# Substitutions in a minibinder against a cyanobacterial putative restriction endonuclease domain

The surface covered by the binder ran from the target's N-terminal β-strand, across neighbouring loops, to a group of strands rich in aromatic and aliphatic residues and the start of a helix. The target was a putative restriction endonuclease domain-containing protein from Cyanophyceae, and the sequence used may represent a single domain. The 80-residue minibinder paired its second strand with the target's N-terminal strand, laid its second helix across the hydrophobic surface, and touched the margin with its first helix.

Target sequence: MIIELLSENTVENDKTTKKNIYQEQMRVPEYFWYDPFDPKDWRGFKLMNGVYEPLSLLEGGYISEQMNLKLVLWEGNYKGLSIVWLRWATLEGKLLPTQEEQTQWERVQKEWWHAQREWELAQREWWRVQRETVDTFILYC

Starting binder: QSSSSSFSFALPSSGFTVEFRADVDVENFEDDLEYVRRRRERRRRGDDDEESEEEEKIEEKVIRLLTARILSEQLALYLQ

Co-folded model of the target and the binder:
């Protein structure tokens, strides 16, 4: 598959000449174009019997049969820039993670395990102190 | 003719290739990214000076390259 990221210098060629080359000569099974500065300018095509048939936008995304994934728009921060990004999601709509997101998830998991262990140790110390209090009382009685 | 760059990601189990094509220059990318971050922060603060056509083109190239990178990065992690 090919995803063309549009620019003012290339947009006409991407939508006409390159599309025809991809369809006729390279026979690319799936072709998408996307403008990061005008996200409404986003189209997908599937090669059917030598001709590109336009894909339909379904629930805010285009399904790629080749990838068995969905292309979606996501507004958020990536590499310090907060804009609308084109991203992959599962067919159910769950975003695939970036490396930053994967690393952060792993860090949160490690912190959660550490906090749980600290709580467990504090529980054991609390019960130890309660037992010592009972033992001291028994000694004086 | 406009120049263009391509970024390819091969699918090991299917033999398919995902190719991202963009009119970008990867030279000086890290410096350009830092420049764009600072420029956007100045705009957010309201400290903007007059914006040149050259500065706008740098931002466009950076964002196109990052769009290709986020898409390929997601696939690299998912298909491992």
């Amino acid at each position: 598959m090919i995803i063309e990221l549009l620019s003012e210098n290339t947009v006409e060629n991407d939508k006409t000449t390159k599309k025809n080359i991809y369809q006729e000569q390279m026979r690319v099974p799936e072709y998408f174009w996307y403008d990061p500065f005008d996200p409404k300018d986003w189209r997908g095509f599937k090669l059917m019997n030598g001709v590109y048939e336009p894909l339909s936008l379904l629930e805010g995304g285009y399904i790629s049969e080749q990838m068995n994934l969905k292309l979606v728009l996501w507004e958020g921060n990536y590499k310090g820039l907060s804009i609308v990004w084109l991203r992959w999601a599962t067919l159910e709509g769950k975003l695939l993670p970036t490396q930053e997101e994967q690393t952060q998830w792993e860090r949160v998991q490690k912190e959660w395990w550490h906090a749980q262990r600290e709580w467990e140790l504090a529980q054991r110390e609390w019960w130890r102190v309660q037992r010592e209090t009972v033992d001291t009382f028994i000694l004086y009685c | 003719q406009s120049s263009s760059s391509s970024f390819s990601f091969a699918l090991p189990s299917s033999g398919f290739t995902v190719e991202f094509r963009a009119d970008v220059d990867v030279e000086n990318f890290e410096d350009d990214l830092e420049y764009v971050r600072r420029r956007r922060e100045r705009r957010r603060r309201g400290d903007d000076d007059e914006e040149s056509e050259e500065e706008e083109k740098i931002e466009e190239k950076v964002i196109r390259l990052l769009t290709a990178r986020i898409l390929s990065e997601q696939l690299a992690l998912y298909l491992q």

All structures were computed, and each reported change in binding expresses how a structure prediction model rated that variant's interface, with nothing measured. Each candidate was made from, and compared with, the best design so far, called the reference. Below, target residues are always identified as such; all others belong to the binder.

## p.Arg21Lys + p.Glu73Pro

This pair was predicted to be severely damaging. Arg21, in the second strand, had made backbone hydrogen bonds to target Ile3 and Leu5 and bonded to target Tyr22, whereas lysine held no stable contact. In the second helix, proline lost the hydrogen bonds of Glu73 to target Tyr78 and the backbone of target Gln99. Either loss could have been responsible.

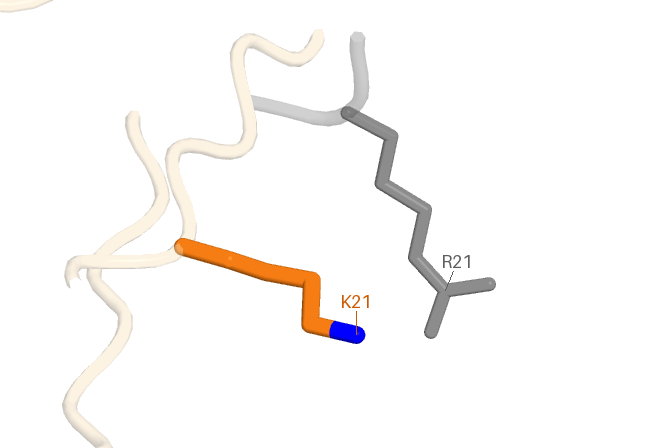
p.Arg21Lys, with the old binder laid onto the new pose, the old side chain gray and the new orange; target residues, blue in close-ups, were too distant to be drawn. In every panel, a dashed line is a polar contact in that particular model; the description keeps to bonds found in a majority of the models.

## p.Val18Ser + p.Leu33Tyr

These substitutions were predicted to be tolerated, and the reference stayed unchanged. Serine gave up the packing of Val18 against target Met1 and Met67, and strand pairing with target Met1 disappeared. Tyr33, in the first helix, gained a hydrogen bond to the backbone of target Lys79, which, with new contacts from the binder's N-terminus, may have compensated.

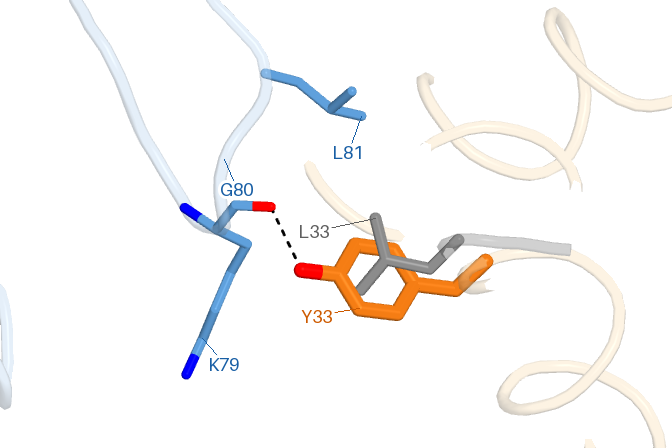
p.Leu33Tyr beside target Lys79, Gly80 and Leu81.

## p.Glu19Ile + p.Arg37Ile

The two isoleucines were computed to be neutral and were not retained. Ile19 preserved the strand's backbone bonds and added contact with target Ile2. In the first helix, Ile37 traded a hydrogen bond to the backbone of target Lys79 for packing against target Gly80 and Leu81.

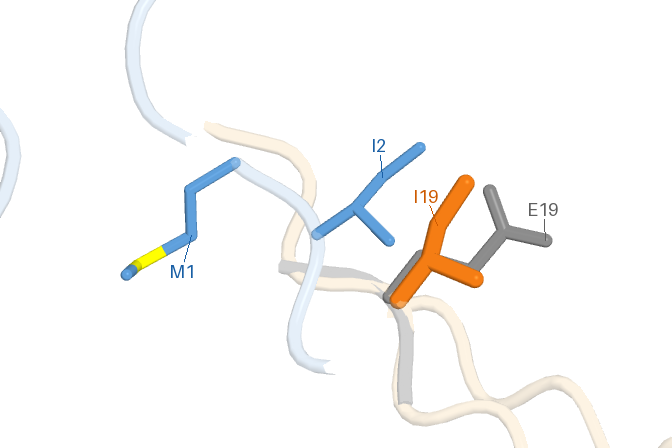
p.Glu19Ile with target Met1 and Ile2.

## p.Leu11Ile + p.Phe16Lys

Predicted binding was essentially unchanged, and the reference stood. Ile11, in the first strand, met target Met67 as leucine had. In the second strand, Lys16 replaced aromatic packing against target Gln66 with a hydrogen bond to its backbone, apparently an even exchange.

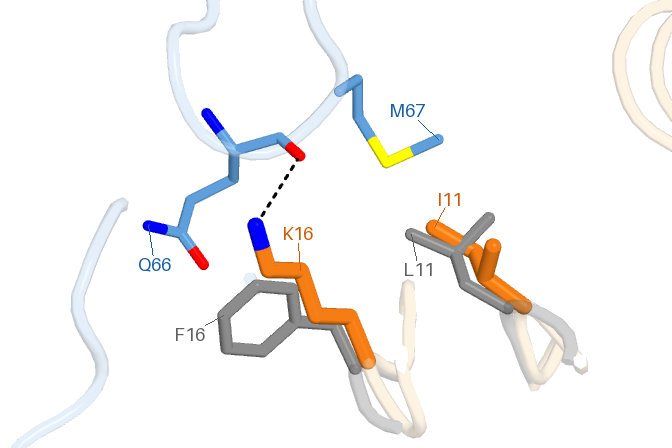
p.Phe16Lys and p.Leu11Ile near target Gln66 and Met67.

## p.Phe20Ile + p.Ile63Phe

This candidate was predicted to be advantageous and became the reference. Ile20 maintained the strand's contact with target Ile3. In the second helix, Ile63 had touched target Phe37 and Ile83, and phenylalanine also reached target Pro36 and Leu81. Fuller coverage of this hydrophobic patch plausibly helped, although the two substitutions were not separated.

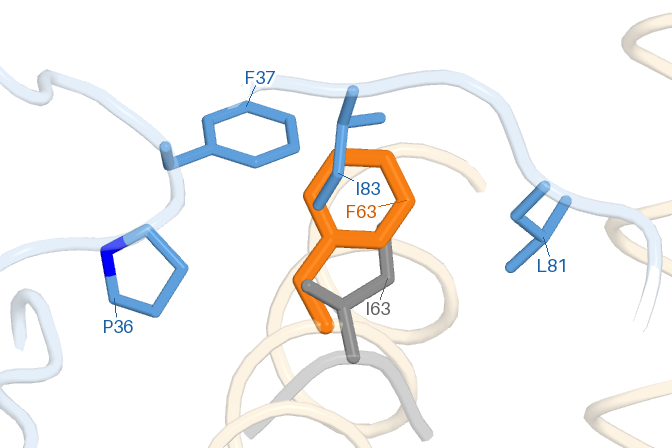
p.Ile63Phe among target Pro36, Phe37, Leu81 and Ile83.

## p.Val36Lys + p.Arg69Gln + p.Glu73Gln + p.Tyr78Phe

The combination was computed to be unfavorable and was discarded. Lys36 largely lost valine's contact with target Leu81. Gln73 kept the hydrogen bonds of glutamate but not its packing against target Thr98 and Gln99. Gln69 gained a bond to target Tyr78, while binder Phe78 still lay against target Leu69 and Leu96. The lost packing, or the lost charge at position 73, may have outweighed the new bond.

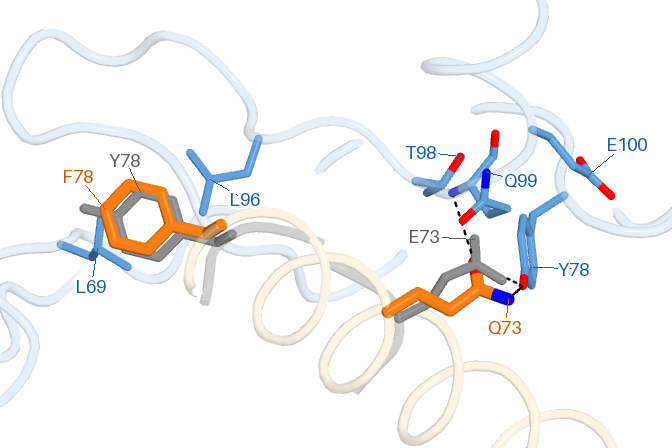
p.Glu73Gln and p.Tyr78Phe with target Leu69, Tyr78, Leu96, Thr98 and Gln99.

## p.Glu60Arg + p.Glu73Pro

A damaging effect was predicted, so neither substitution was kept. Arg60, in the second helix, stayed against target Phe37 but lost glutamate's contacts with target Ser7 and Glu8. Pro73 again lacked the bonds to target Tyr78 and Gln99, and nearby Leu77 slipped off target Thr98 and Gln99. Proline has no backbone amide hydrogen and may have distorted the helix.

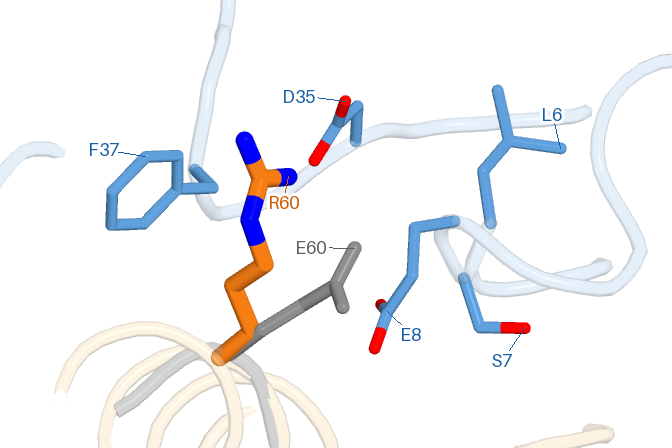
p.Glu60Arg near target Ser7, Glu8 and Phe37.

## p.Phe16Val + p.Glu60Gln + p.Arg64Gln + p.Ala68Ile

Together these were computed to be favorable, and all were carried into the new reference. Val16 retained contact with target Gln66. Gln60 bonded to target Glu8 without placing a negative charge beside it. Where Arg64 had only packed, Gln64 hydrogen-bonded to the backbone of target Leu5 and Leu6, and Ile68 rested on target Leu5, which alanine had scarcely reached. The helix thus appeared better matched to the end of the target's N-terminal strand, though no single substitution could be credited.

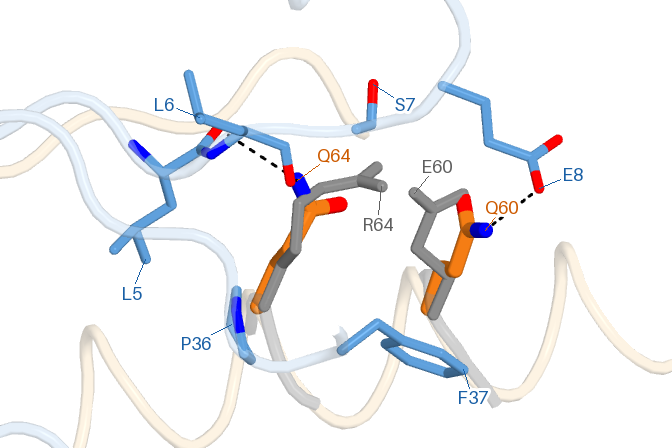
p.Arg64Gln and p.Glu60Gln facing target Leu5, Leu6, Glu8 and Phe37.

## p.Val16Ala + p.Phe63Ile + p.Thr67Leu + p.Tyr78Arg

This set was predicted to be tolerated but did not displace the reference. Ala16 nearly lost touch with target Gln66, while Ile63 and Arg78 kept their predecessors' partners. Thr67 had contacted only target Leu5; leucine also reached target Tyr34, Pro36, Trp85 and Leu86. An aromatic ring at position 63 therefore seemed dispensable, at least beside a larger residue at 67.

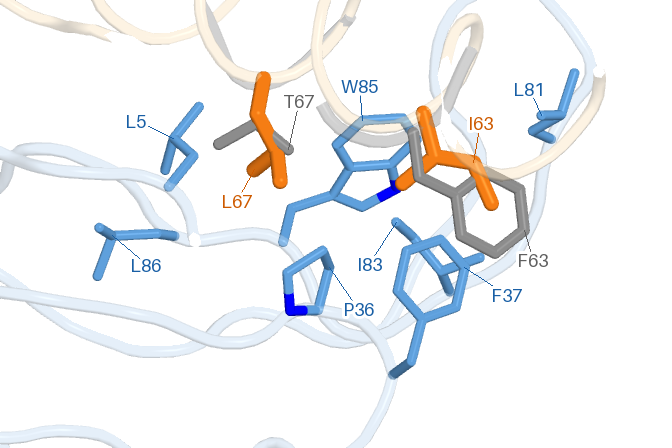
p.Phe63Ile and p.Thr67Leu with target Leu5, Pro36, Phe37, Ile83 and Trp85.

## p.Leu66Gly + p.Glu73Lys

The pair was predicted to be damaging and was dropped. Glycine removed the packing of Leu66 against target Lys79, Leu81 and Trp85, and it generally destabilizes helices. Lys73 touched target Gln99 but, unable to accept hydrogen bonds through its charged side chain, replaced neither of glutamate's. Both changes may have contributed.

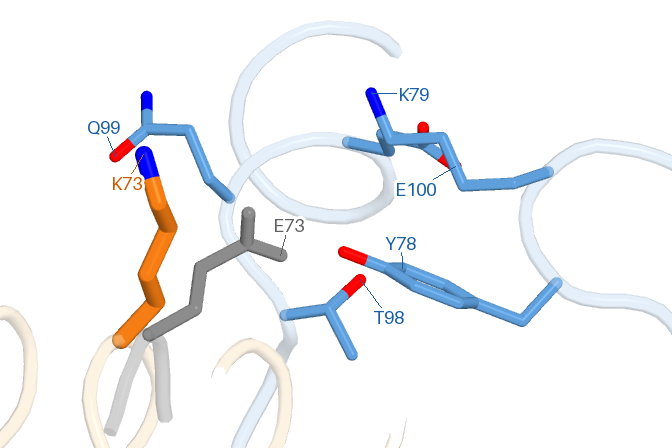
p.Glu73Lys beside target Tyr78, Thr98 and Gln99.

## p.Glu19Ile + p.Ile70Leu

No appreciable change was computed, and the reference was retained. Ile19 again added packing against target Ile2. In the second helix, Leu70 kept isoleucine's contacts with target Tyr78, Trp85 and Arg87 but lost target Thr98, suggesting some latitude in side-chain shape.

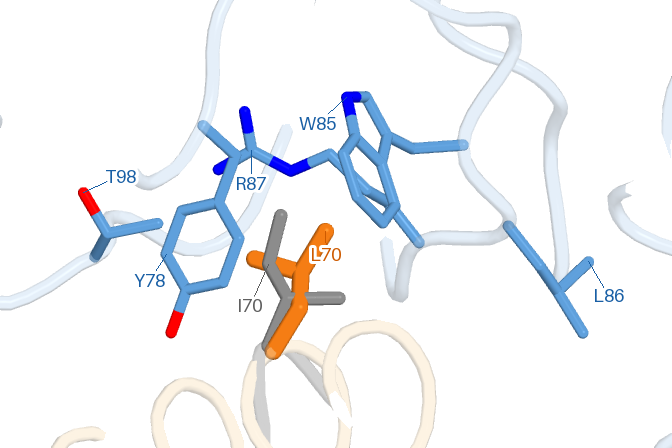
p.Ile70Leu with target Tyr78, Trp85, Arg87 and Thr98.

## p.Glu19Asp + p.Phe63Tyr + p.Gln64Trp + p.Leu77Asn

This candidate was computed to be unfavorable and was set aside. Asp19 preserved strand pairing, but Tyr63 lost target Pro36. Trp64 packed more widely than glutamine while forfeiting the backbone bond to target Leu5. Asn77 exchanged packing against target Thr98 and Gln99 for backbone bonds to target Pro97 and Thr98. The new contacts apparently failed to repay the losses.

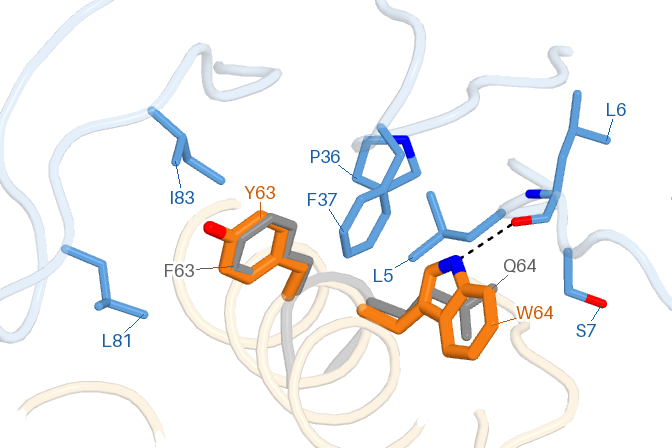
p.Phe63Tyr and p.Gln64Trp among target Leu5, Leu6, Ser7, Pro36 and Phe37.

## p.Arg37Val + p.Gln64Met + p.Glu73Pro + p.Leu77Phe

These substitutions were predicted to be damaging and were not adopted. Val37, Met64 and Pro73 all touched the target, but their nonpolar side chains surrendered hydrogen bonds: to target Lys79, to target Leu5 and Leu6, and to target Tyr78 and Gln99, respectively. Phe77 moved onto target Pro97, Gln102 and Trp105. Packing seemed a poor replacement for these polar contacts taken together.

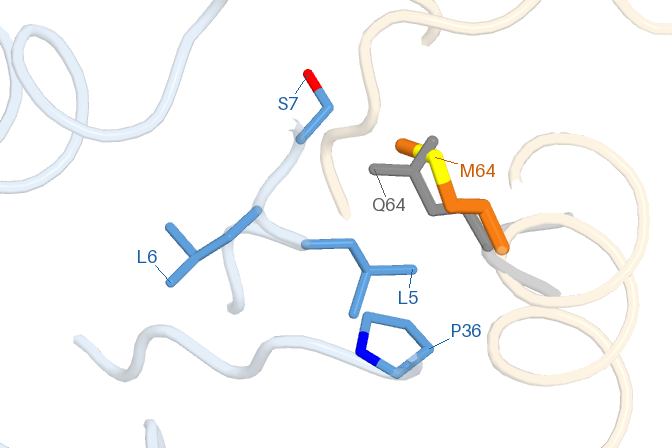
p.Gln64Met near target Leu5, Leu6, Ser7 and Pro36.

## p.Val62Ala + p.Phe63Leu + p.Leu71Pro + p.Glu73Val

The result was computed to be strongly unfavorable, and the candidate was rejected. The binder could not be placed reliably, so no new contacts could explain the outcome. In the reference, Val62 had only grazed the target, whereas Leu71 had lain against target Leu86, Arg87 and Trp88. Proline there may have disrupted the helix, compounding the removal of Phe63 and Glu73.

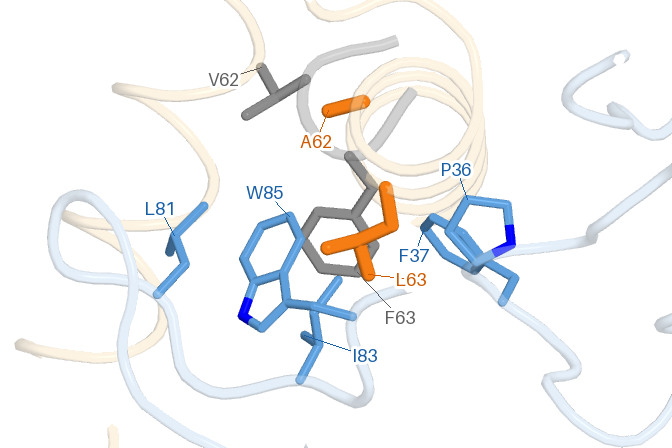
p.Phe63Leu and p.Val62Ala, laid onto the earlier design's pose, with target Pro36, Phe37, Leu81, Ile83 and Trp85.

## p.Leu11Met + p.Leu33Tyr + p.Arg37His + p.Glu73Pro

This combination was predicted to be severely damaging, leaving the reference in place. Met11 still met target Met67. Tyr33 and His37 both contacted target Phe37, and the bond from Arg37 to target Lys79 vanished, suggesting a displaced first helix. Pro73 once more lacked glutamate's hydrogen bonds, a likely part of the penalty.

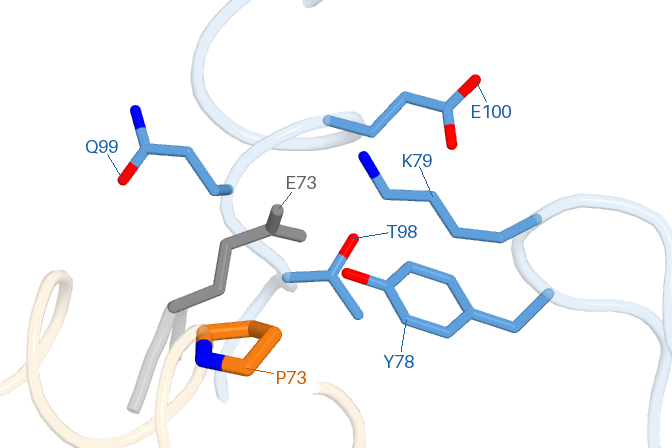
p.Glu73Pro with target Tyr78, Thr98 and Gln99.

## p.Glu19Ile + p.Thr67Gln

The pair was predicted to be tolerated, without being carried forward. Ile19 added its contact with target Ile2. Gln67 extended beyond target Leu5 to target Tyr34, Trp85 and Leu86, bonding to the backbone of the last. Losses elsewhere, including the bond from Gln60 to target Glu8, may have offset these gains.

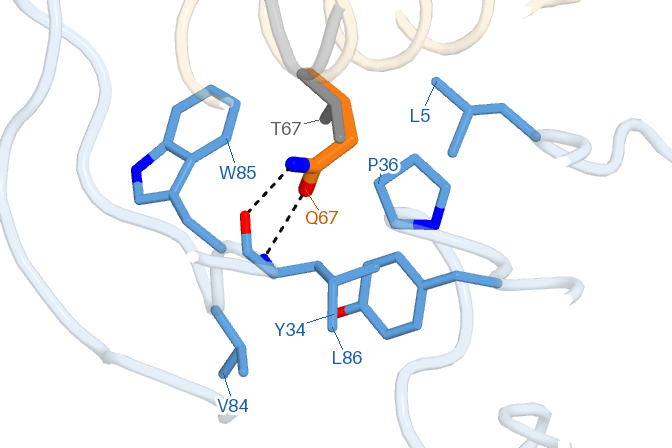
p.Thr67Gln among target Leu5, Tyr34, Trp85 and Leu86.

## p.Arg40Asp + p.Ile70Met

The computed effect was neutral, and the reference remained. Asp40, in the first helix, lost arginine's bond to the backbone of target Ser82 but touched target Leu81. Met70, like leucine before it, kept target Tyr78, Trp85 and Arg87 while losing target Thr98. Neither lost contact appeared essential.

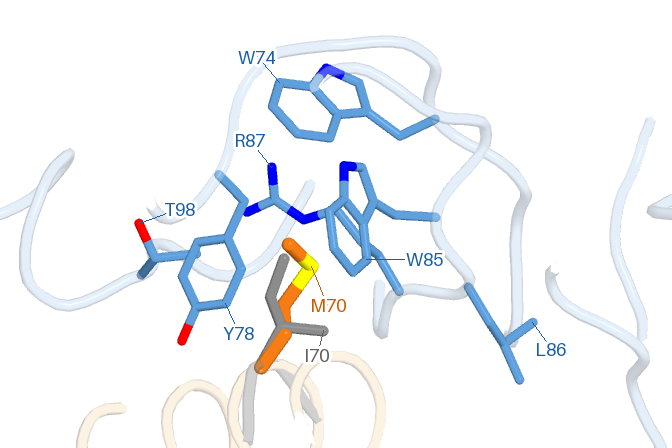
p.Ile70Met beside target Tyr78, Trp85, Arg87 and Thr98.

## p.Arg37Lys + p.Phe63Tyr + p.Arg69Lys + p.Leu77Ile

These conservative substitutions were predicted to be tolerated and were not kept. Lys37 preserved the backbone bond to target Lys79, and Lys69 gained packing against target Tyr78 and Lys79 despite the latter's like charge. Tyr63 retained all of phenylalanine's partners, and Ile77 added target Pro97 to leucine's. Tyrosine at 63 was thus not necessarily harmful.

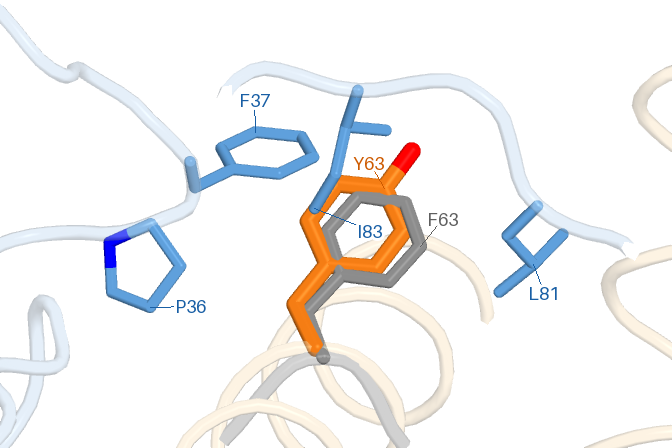
p.Phe63Tyr with target Pro36, Phe37, Leu81 and Ile83.

## p.Thr17Glu + p.Asp31Glu + p.Ile58Ala + p.Thr67Gln

This candidate was computed to be about equivalent to the reference and did not replace it. Glu17 kept the backbone bond to target Met1, and positions 31 and 58 had no persistent target contact before or after. Gln67 again packed more broadly and bonded to target Leu86, while Gln60 again lost its bond to target Glu8.

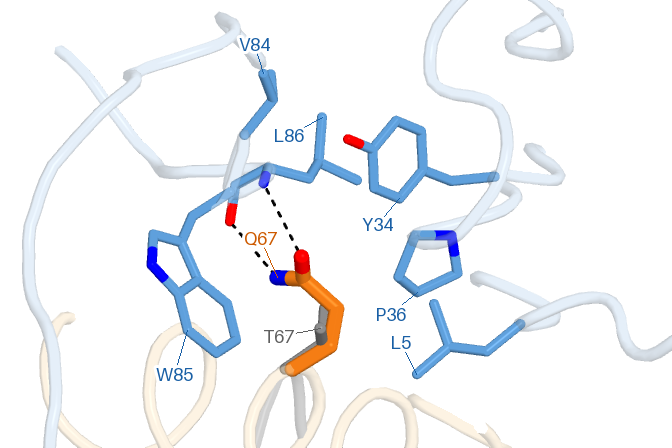
p.Thr67Gln near target Leu5, Tyr34, Pro36, Trp85 and Leu86.

## p.Phe16Val + p.Phe20Ile + p.Glu60Gln + p.Ile63Phe + p.Arg64Gln + p.Ala68Ile

The best design overall carried these accumulated substitutions. Its interface was modelled with confidence and was computed to be far more favorable than that of the starting binder.

Final binder: QSSSSSFSFALPSSGVTVEIRADVDVENFEDDLEYVRRRRERRRRGDDDEESEEEEKIEQKVFQLLTIRILSEQLALYLQ

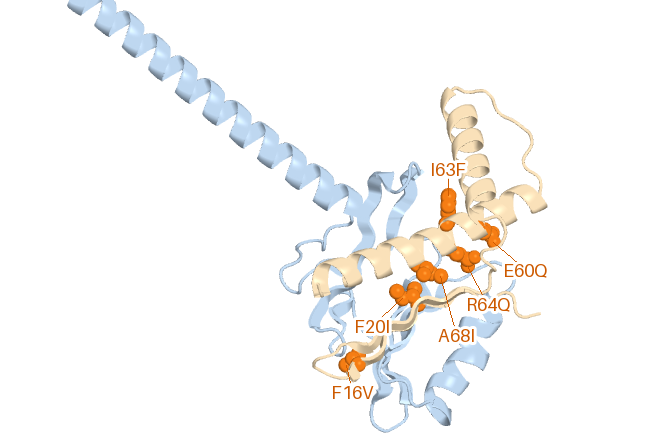
The whole final complex, with the target pale blue, the binder pale orange and side chains that differ from the start as orange spheres.

The predictions favored a binder that joined strand pairing to a well-packed helix. Positions 17, 19 and 21 bonded through their backbones to target Met1, Ile3 and Leu5, which probably explains why 17 and 19 accepted other side chains; Arg21 also formed a salt bridge with target Glu4. Along the second helix, the favored design placed hydrophobic residues at 63 against target Pro36, Phe37, Leu81 and Ile83, at 68 against target Leu5, and at 66, 70 and 71 around target Trp85 and Trp88. Positions 63 and 70 allowed several shapes, while enlarging 67 brought no net predicted gain.

Polar residues were favored where the target offered hydrogen-bonding partners: glutamine at 60 and 64, near target Glu8 and the backbone of target Leu5 and Leu6, and glutamate at 73, between target Tyr78 and Gln99. Gln74, never varied, bonded to the backbone of target Trp88 and Leu96. Every candidate that replaced Glu73 fared worse, although none changed it alone. With that same caution about combined substitutions, the predictions favored keeping Glu73, avoiding large nonpolar residues at 64, and excluding proline and glycine from the binding helix.